Engineer: I have a nanobody to improve against a HEAT repeat domain-containing protein from the TACK group of archaea. Residues are numbered sequentially along each chain shown, not by an antibody scheme.
Target: MSHVETKIIDEVAKILYENYVKEKSYSIIDRLSRVTNKELAVSALYEALRGIRNEEERAKFKEFIDIITEKLEKNDIYQIKLLALKALSGGG
Starting binder: EVQLVESGGGLVQTGGSLRLSCTASGSISGFLAMGWYRQVPGTQYELVAGILSGITTVYEDSVKGRFTISRDNAKNTLYLQMNSLKPEDTGMYYCAGRHRKTSKSSWGQGTQVTVSS

Predicted structure:
């Protein structure tokens, strides 16, 4: 089973919360929640990266994209939907 | 703030079923995300099932095929249908979500599910 560590997903969810959800900008999060395959997920993640200004947050987010690109199976998008859910839930 | 109240927990034998309900004090259709979480005391909360934008569902691997999350906007209620229950499903179940009108996630007070062998 492809598995991204829960710690990384939580960190990335907080980054999405701070840069999008907190600002009430939901369109990219909604796109992430609707992806149907890895290629669409990676494309949406790179688009989300464009709105992240903090360099440390960008680096962590890019690391996540690399993990998804290299290790997730073509149709295993559960962790992307989990990410979107956690981001919308407010990182608490 | 929108309040969430869970119900439907109880004691059930292995292989049994329960349906949990979570009723919101405000319009449930305004929730961007909602979910069910469970906890055995002394452990971290574990996501059981979630629903995004009212349609996209996510399930913990251990409950896939046995549990079903659903939403009834007319009744302002989120449901978790739990079938083929196992002792390891025992725990306190919480309804939680993010409403677009609030600054923080909303959490219920929980409902106990106990599955006996």
């Amino acid at each position: 089973m492809s598995h991204v560590e829960t710690k990384i997903i939580d960190e990335v969810a907080k980054i999405l919360y701070e840069n999008y959800v907190k600002e009430k900008s939901y369109s990219i999060i909604d796109r992430l929640s609707r992806v149907t395959n890895k290629e669409l997920a990676v494309s949406a993640l790179y688009e989300a990266l464009r709105g992240i200004r903090n360099e440390e947050e960008r680096a962590k987010f890019k690391e996540f994209i690399d993990i998804i690109t290299e290790k997730l199976e073509k149709n295993d998008i559960y962790q992307i939907k989990l990410l979107a859910l956690k981001a919308l839930s407010g990182g608490g | 703030e929108v309040q969430l109240v869970e119900s439907g927990g109880g004691l059930v034998q292995t292989g049994g079923s329960l349906r949990l309900s979570c009723t919101a004090s405000g319009s449930i259709s305004g929730f961007l995300a909602m979910g069910w979480y469970r906890q055995v005391p002394g452990t971290q909360y574990e996501l059981v099932a979630g629903i995004l934008s009212g349609i996209t569902t996510v399930y913990e691997d251990s409950v896939k095929g046995r549990f079903t999350i659903s939403r009834d906007n007319a009744k302002n209620t989120l449901y978790l249908q739990m079938n083929s229950l196992k002792p390891e499903d025992t725990g306190m179940y919480y309804c939680a979500g993010r409403h677009r009108k609030t600054s923080k996630s909303s959490w219920g007070q929980g409902t106990q599910v106990t599955v006996s062998s």
How does the starting design sit?

Analyst: It has no placement the model trusts, so I can't assign its residues reliable partners. The site that matters later is mostly helical, with Asp30, Ser33, Lys81 and Leu85 on helices and Lys24, Gly91 and Gly92 in loops. Nothing here has been measured: the structures and the binding outcomes are all computed predictions.

Engineer: The first candidate carries T56K and Y59F, both in CDR2. Do they do anything to binding at all?

Analyst: Yes, they are predicted to weaken it, so the starting design remains the working design. Neither the old nor the new residues have a dependable position against the target, so the contacts can't say why. Lys56 adds a positive charge and Phe59 loses a hydroxyl, but blaming either would be guesswork.

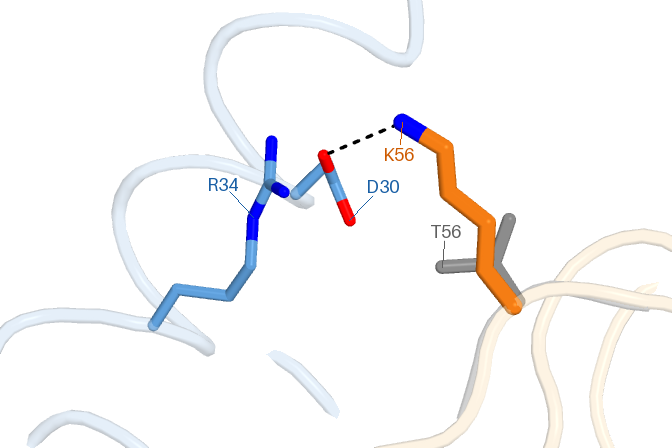
T56K, with the old side chain gray, the new one orange and the target's Asp30 and Arg34 blue; the old binder is laid onto the new pose. Dashes in these pictures mark polar contacts in a single prediction; the text goes by what most predictions agree on, which may be fewer bonds.

Engineer: True or false: compared with the working design, V58L in CDR2 plus S105Q in CDR3 changes binding to the target very little.

Analyst: False; binding is predicted to improve, and this becomes the working design. The binder now has a credible placement. Leu58 lies against the target's Tyr78, Lys81 and Leu85, while Gln105 rests on its Ser89. Leucine's larger greasy side chain probably suits that patch better than valine, though the two substitutions came together and can't be credited separately.

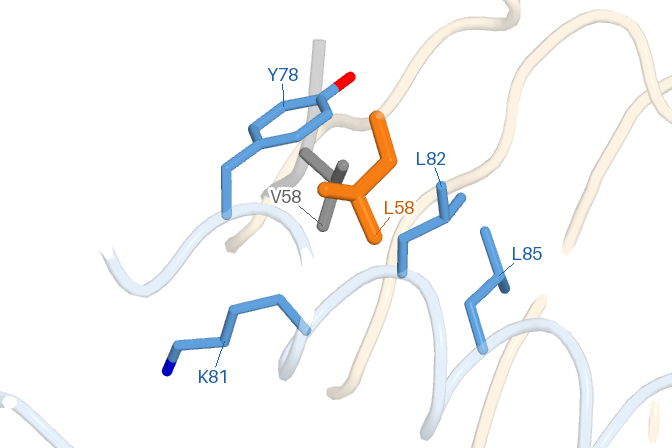
V58L beside the target's Tyr78, Lys81, Leu82 and Leu85.

Engineer: Is it true, as my colleague thinks, that the variant with G50L and S53K in CDR2 binds more poorly than the working design?

Analyst: Yes, your colleague is right: the predicted loss is large, and the working design stands. Gly50 sits lightly by the target's Leu85, and Ser53 just reaches its Ser33. With Leu50 and Lys53, the model no longer finds a reliable pose. Leucine may be too bulky where glycine fits, but Lys53 could share the blame.

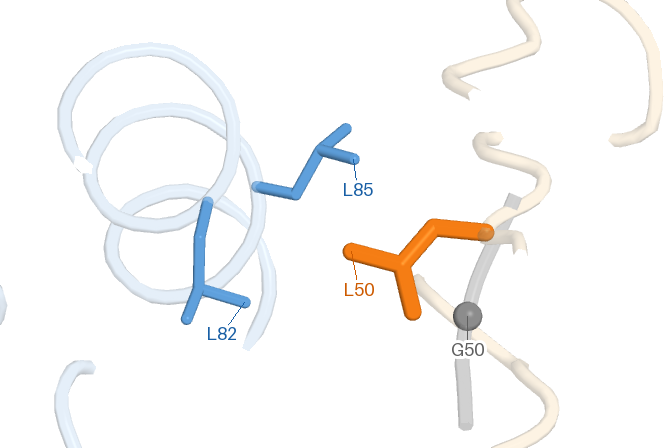
G50L near the target's Leu82 and Leu85.

Engineer: Assume S53R in CDR2 and R98S in CDR3 are introduced. Is binding predicted to drop?

Analyst: Yes, it is predicted to drop, and the candidate is set aside. Arg53 gains a salt bridge to the target's Asp30, but also lies close to Arg34, which carries the same charge. Ser98 keeps a hydrogen bond to the backbone of the target's Leu88 but gives up Arg98's contact with Val21. The binder shifts, and its Ser103 loses a hydrogen bond to the target's Tyr26. The new salt bridge probably doesn't repay those losses.

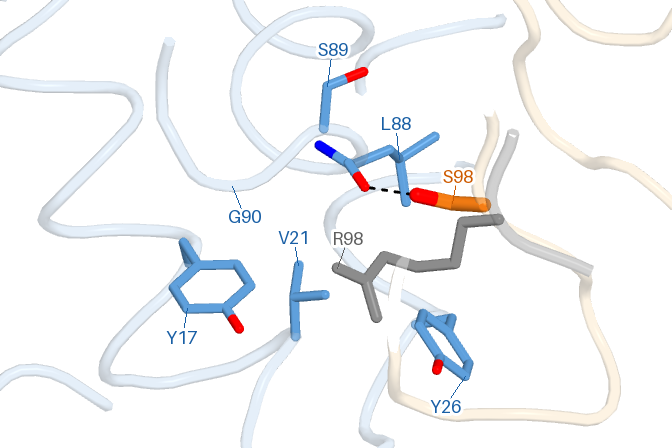
R98S among target residues including Val21, Tyr26, Leu88 and Ser89.

Engineer: Does the binder bind better with L58Q in CDR2 and R100L in CDR3?

Analyst: No, much worse by prediction, so the working design is unchanged. Leu58 covers the target's Tyr78, Lys81 and Leu85, and Arg100 forms a salt bridge with its Asp30. Neither replacement has a trusted position. Polar Gln58 suits a greasy patch poorly, and Leu100 can't pair with an acid; either could explain the fall.

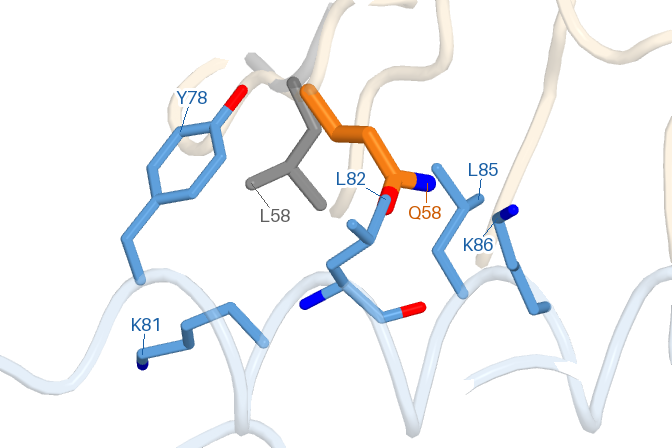
L58Q laid onto the earlier design's pose, near the target's Tyr78, Lys81, Leu82, Leu85 and Lys86.

Engineer: Do L52R and L58Y, both in CDR2, hurt the binder's binding?

Analyst: Yes, they are predicted to hurt it badly, and neither is kept. Leu52 nestles against the target's Ser33, Lys81, Ala84 and Leu85, next to the patch Leu58 covers. After the substitutions, no dependable pose remains. Arg52 puts a positive charge near Lys81, a likely clash of like charges, while the effect of Tyr58 can't be separated from it.

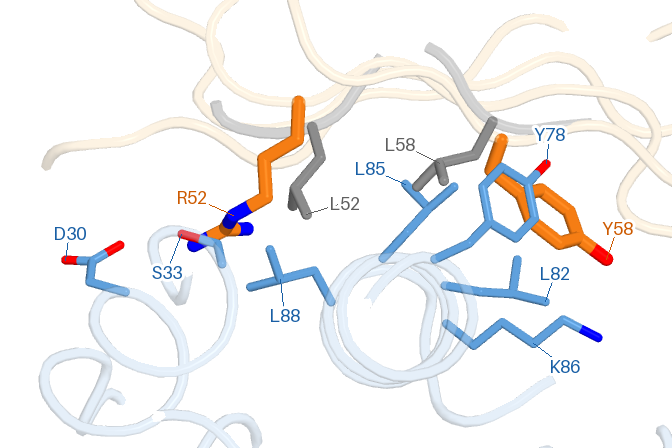
L58Y and L52R laid onto the earlier design's pose, near target residues including Ser33, Tyr78, Leu82 and Leu85.

Engineer: Do T57I and L58D, again in CDR2, do anything to binding at all?

Analyst: Yes, they are predicted to weaken it greatly, so the working design keeps Thr57 and Leu58. Thr57 only grazes the target's Tyr78; Leu58 makes the broader contact with Tyr78, Lys81 and Leu85. The new side chains have no reliable placement. Asp58 could in principle attract Lys81, but a charged group probably sits badly against Leu85 and Tyr78.

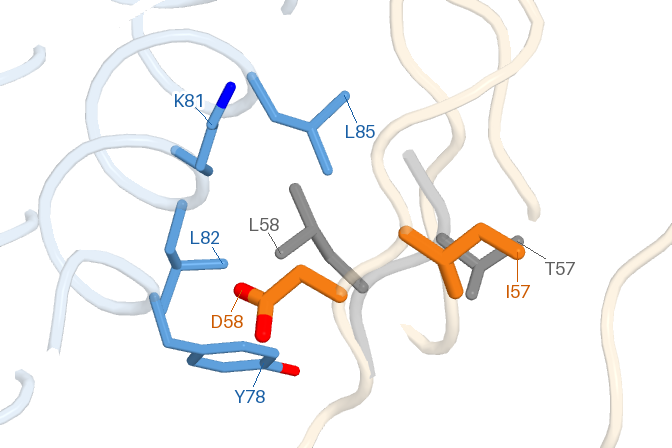
L58D and T57I laid onto the earlier design's pose, near the target's Tyr78, Lys81, Leu82 and Leu85.

Engineer: True or false: G50E and L52M in CDR2 change binding to the target very little.

Analyst: False; binding is predicted to deteriorate severely, and the candidate is dropped. Gly50 is close to the target's Leu85, and Leu52 touches Ser33, Lys81, Ala84 and Leu85. Both lose any trusted position. Methionine is still greasy, so the large, charged Glu50 looks the likelier culprit, though the pair doesn't prove it.

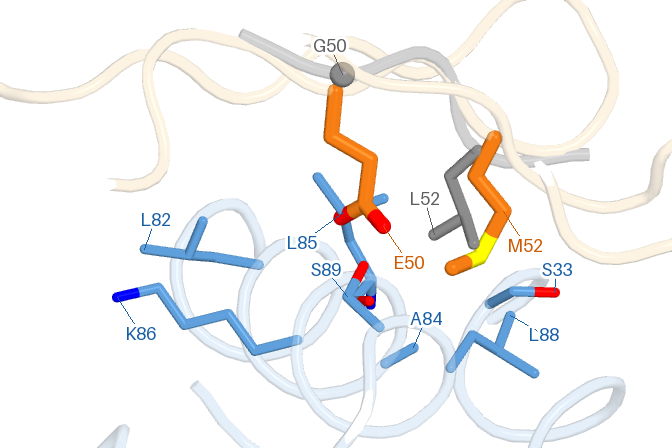
L52M and G50E laid onto the earlier design's pose, near target residues including Ser33, Ala84, Leu85 and Leu88.

Engineer: My colleague thinks the variant with L32I in CDR1 and T56D in CDR2 binds more poorly than the working design. Is that so?

Analyst: No, it is predicted to bind much more strongly, and it becomes the working design. Thr56 only brushed the target's Lys81; Asp56 forms a salt bridge with it, a natural match of opposite charges. Residue 32 moves from the target's Tyr26 and Leu88 to Asp30 as the binder shifts. Tyr37 now hydrogen-bonds to the backbone of Leu85, and Leu47 pairs backbone to backbone with Gly92. The salt bridge probably helps, but the shift and L32I came with it.

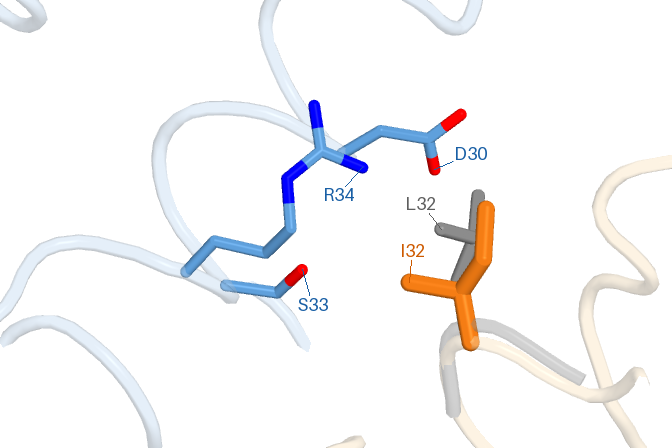
L32I near the target's Asp30, Ser33 and Arg34, with the old binder laid onto the new pose.

Engineer: Assume I32L in CDR1 and T57E in CDR2 are introduced. Is binding predicted to drop?

Analyst: Yes, it is predicted to drop, so Ile32 and Thr57 stay. The contacts explain little: Leu32 still rests on the target's Asp30, and Glu57, like Thr57, barely reaches Tyr78. Asp56 gains contact with Lys81, while Gln105 loses its contact with Tyr26. That last loss may contribute, but neither substitution can be singled out.

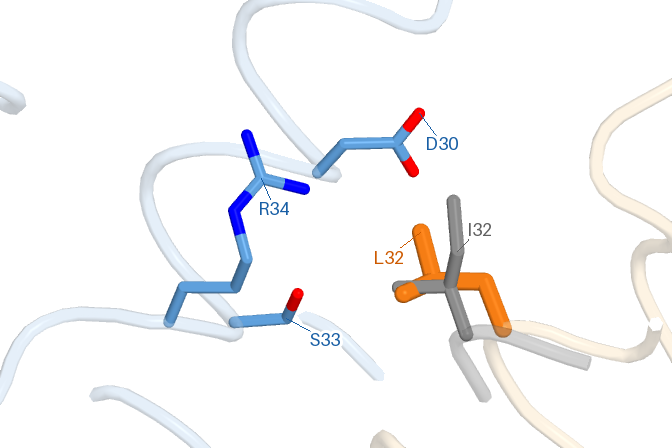
I32L near the target's Asp30, Ser33 and Arg34.

Engineer: Does the binder bind better with A33G in CDR1 and L52F in CDR2?

Analyst: No, worse by prediction, and the working design is retained. Phe52 keeps Leu52's contacts with the target's Ser33, Lys81 and Leu85 and adds Ala84. Gly33 makes only light contact, as Ala33 did. Yet the binder shifts: Ile32 leaves Asp30 for Tyr26 and Leu88, and Tyr37 loses its hydrogen bond to the backbone of Leu85. Phenylalanine's extra bulk may force that move, though A33G could also play a part.

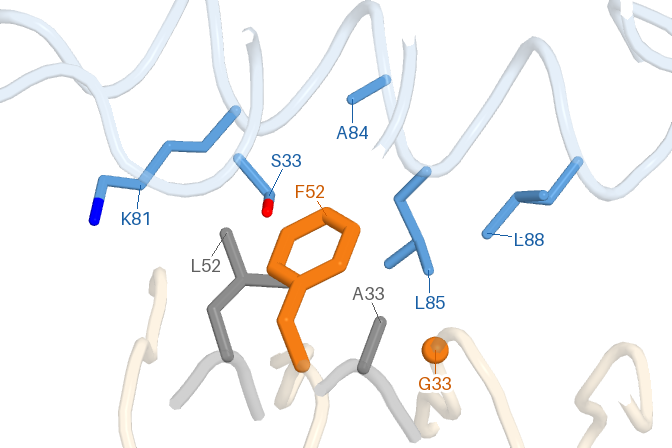
L52F and A33G near the target's Ser33, Lys81, Ala84, Leu85 and Leu88.

Engineer: Do M34I in CDR1 and Q105L in CDR3 hurt the binder's binding?

Analyst: No, they are predicted to help, and both go into the working design. Gln105 touched the target's Tyr26 and Leu88 and hydrogen-bonded to the backbone of Leu88. Leu105 gives up that bond but adds contact with Val21, and its own backbone now hydrogen-bonds to Tyr26. A greasy side chain probably suits Val21, Tyr26 and Leu88 better. Residue 34 remains only lightly in touch with Leu85, so its share is unclear.

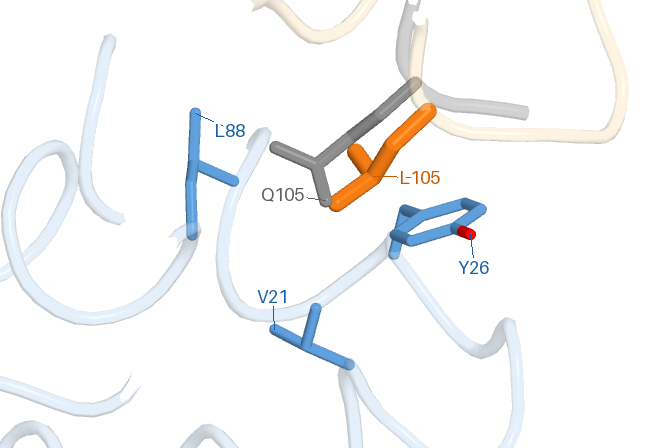
Q105L beside the target's Val21, Tyr26 and Leu88.

Engineer: Do G50P in CDR2 and R98Y in CDR3 do anything to binding at all?

Analyst: Yes, they are predicted to weaken it sharply, so both are rejected. Arg98 now lies on the target's Tyr26 and Asp30 and forms a salt bridge with Asp30. Tyrosine has no positive charge to replace that. Proline in place of the small, flexible Gly50 near Leu85 may be just as harmful; the reliable pose is lost with both present.

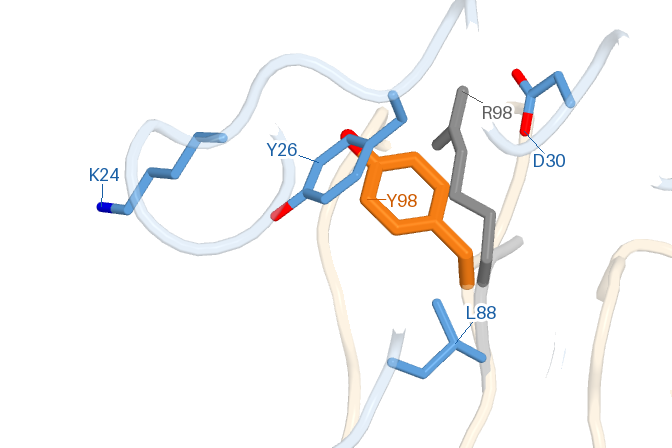
R98Y laid onto the earlier design's pose, near the target's Lys24, Tyr26, Asp30 and Leu88.

Engineer: True or false: L58F in CDR2 with R98K in CDR3 changes binding to the target very little.

Analyst: False; binding is predicted to deteriorate greatly, and the working design stays put. Phe58 still touches the target's Tyr78 and Leu82 but loses Lys81 and Leu85. Lys98 keeps Tyr26 but not the salt bridge to Asp30. Nearby, Glu60 loses its salt bridge to Lys86, and Tyr59's backbone loses its hydrogen bond to Tyr78. Phenylalanine's different shape probably fits this patch less well, but the lost charge pair may matter as much.

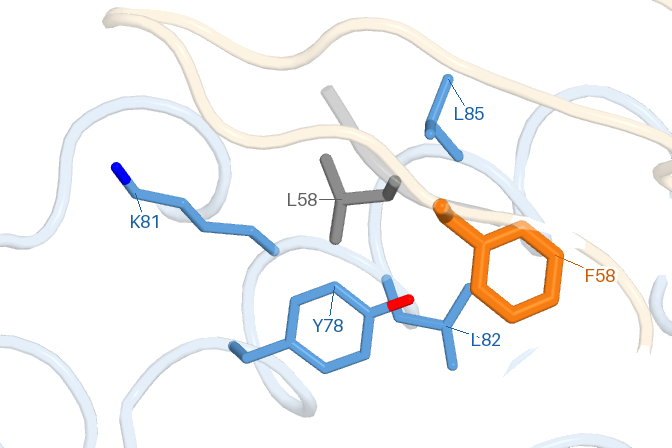
L58F beside the target's Tyr78, Lys81, Leu82 and Leu85.

Engineer: My colleague expects the variant with T57E in CDR2 and S103G in CDR3 to bind more poorly than the working design. Your opinion?

Analyst: No, binding is predicted to be comparable, and the working design is left as it was. Residue 57 only skims the target's Tyr78 either way, and Gly103 keeps a light touch on Tyr26 while losing Lys24. Leu105 loses Val21 and its backbone bond to Tyr26, but Arg98 gains Leu88 and Arg100 moves away from the like-charged Arg34. These changes may roughly cancel out.

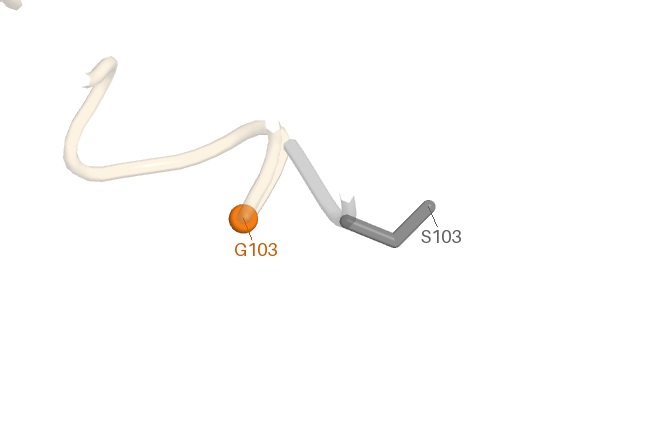
S103G, with no target residue close enough to be drawn.

Engineer: Assume K101R and S103G, both in CDR3, are introduced. Is binding predicted to drop?

Analyst: No, it is predicted to stay level, and neither substitution is adopted. Residue 101 has no lasting contact with the target as lysine or arginine, and both carry the same charge. The shifts at Leu105, Arg98 and Arg100 match those in the previous candidate, which also carried S103G. Position 103 therefore seems to tolerate glycine.

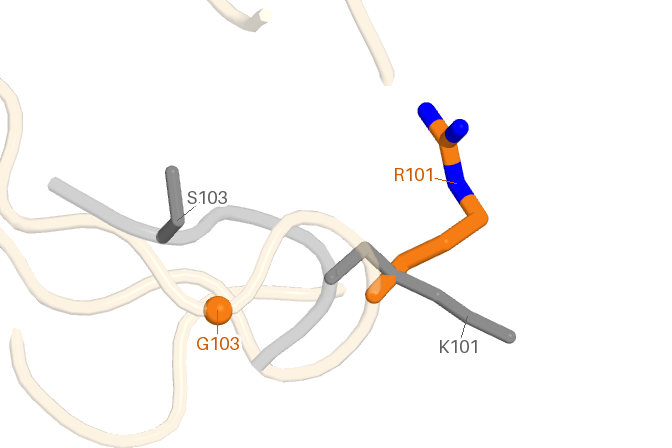
S103G and K101R, with no target residue close enough to be drawn.

Engineer: Does the binder bind better with G50A and Y59K in CDR2?

Analyst: No, far worse by prediction, so Gly50 and Tyr59 remain. Ala50 presses more firmly on the target's Leu85, yet the binder shifts. The backbone hydrogen bond from residue 59 to Tyr78 disappears, as does Tyr37's bond to the backbone of Leu85. Even one extra methyl group at 50 may be too much, but Y59K could equally be responsible.

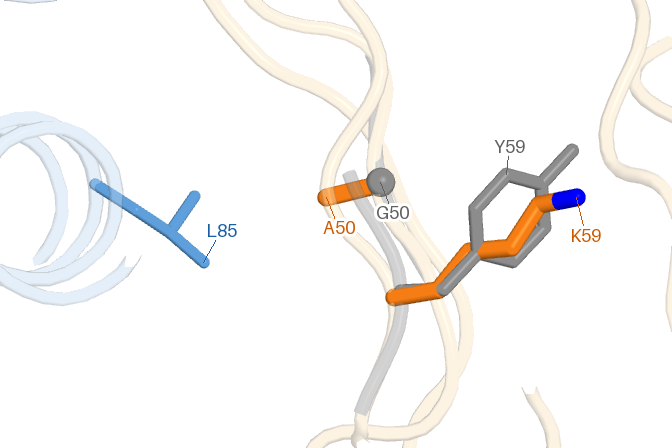
Y59K and G50A near the target's Leu85, with the old binder laid onto the new pose.

Engineer: Do D56I in CDR2 and S103D in CDR3 hurt the binder's binding?

Analyst: Yes, they are predicted to hurt it badly, and the working design is kept. Ile56 can't maintain Asp56's salt bridge to the target's Lys81. Asp103 does gain contact with Lys24 and a hydrogen bond to Tyr26, but the binder shifts and Leu47 loses its backbone pairing with Gly92. Losing the charge pair at Lys81 is the likeliest reason, though not an isolated one.

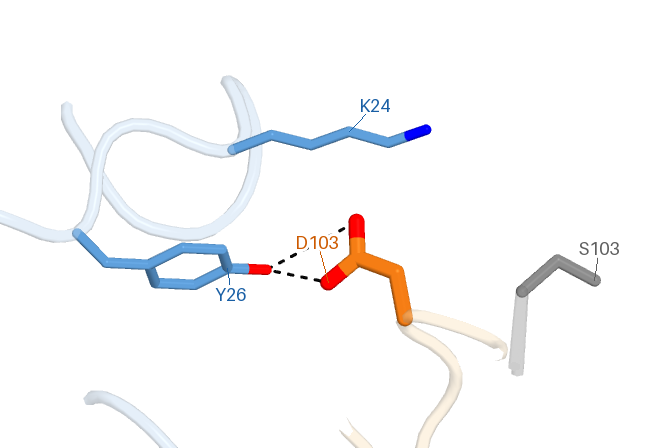
S103D near the target's Lys24 and Tyr26, with the old binder laid onto the new pose.

Engineer: And G97D with R98K, both in CDR3: do they do anything to binding at all?

Analyst: Yes, they are predicted to weaken it greatly, so the working design survives again. Lys98 keeps the target's Tyr26 but loses the salt bridge to Asp30, and Asp97 gives up Gly97's light touch on Leu88. Leu105 also loses Val21 and its bond to Tyr26, but the two level candidates with S103G lost those too. The missing salt bridge is therefore a likelier cause, with G97D still a possible contributor.

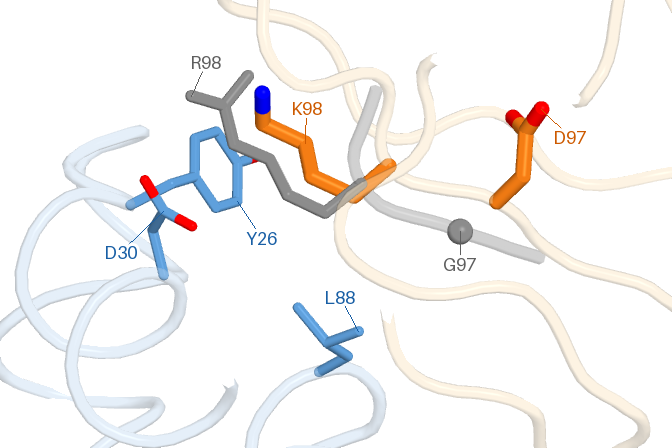
R98K and G97D near the target's Tyr26, Asp30 and Leu88.

Engineer: Which design is best overall?

Analyst: The one carrying L32I, M34I, T56D, V58L and S105L, predicted to bind far better than the start.
Final binder: EVQLVESGGGLVQTGGSLRLSCTASGSISGFIAIGWYRQVPGTQYELVAGILSGIDTLYEDSVKGRFTISRDNAKNTLYLQMNSLKPEDTGMYYCAGRHRKTSKLSWGQGTQVTVSS

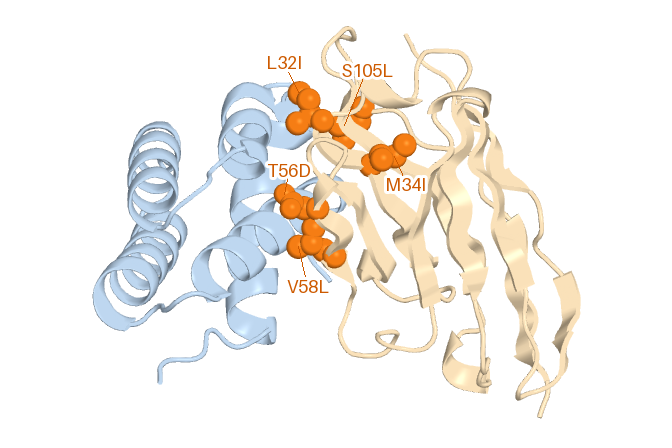
The whole final complex, with the target pale blue, the binder pale orange and the side chains that differ from the start as orange spheres.

Engineer: So what does this target want from a binder?

Analyst: The predictions favor greasy side chains flanked by well-placed charges. Leucine at 58 covers the target's Tyr78, Lys81, Leu82 and Leu85; glutamine, tyrosine, aspartate and phenylalanine there all came with large losses. Leucine at 52 serves the neighboring surface, and arginine, methionine and phenylalanine all fared worse. Leucine at 105 suits Val21, Tyr26 and Leu88.

For charge, they favor aspartate at 56 to pair with Lys81, and arginine at 98 to pair with Asp30. Lysine at 98 lost that pairing both times, so positive charge alone seems insufficient. Isoleucine at 32 is favored more tentatively, because the contacts don't explain its advantage over leucine.

Keep glycine at 50: leucine, glutamate, proline and alanine all accompanied large losses. Keep tyrosine at 59 too, since phenylalanine and lysine both appeared in weaker candidates. Positions 101 and 103 look more forgiving, at least for arginine and glycine respectively. Most of these substitutions were tested in pairs, so each lesson is a strong hint, not an isolated effect.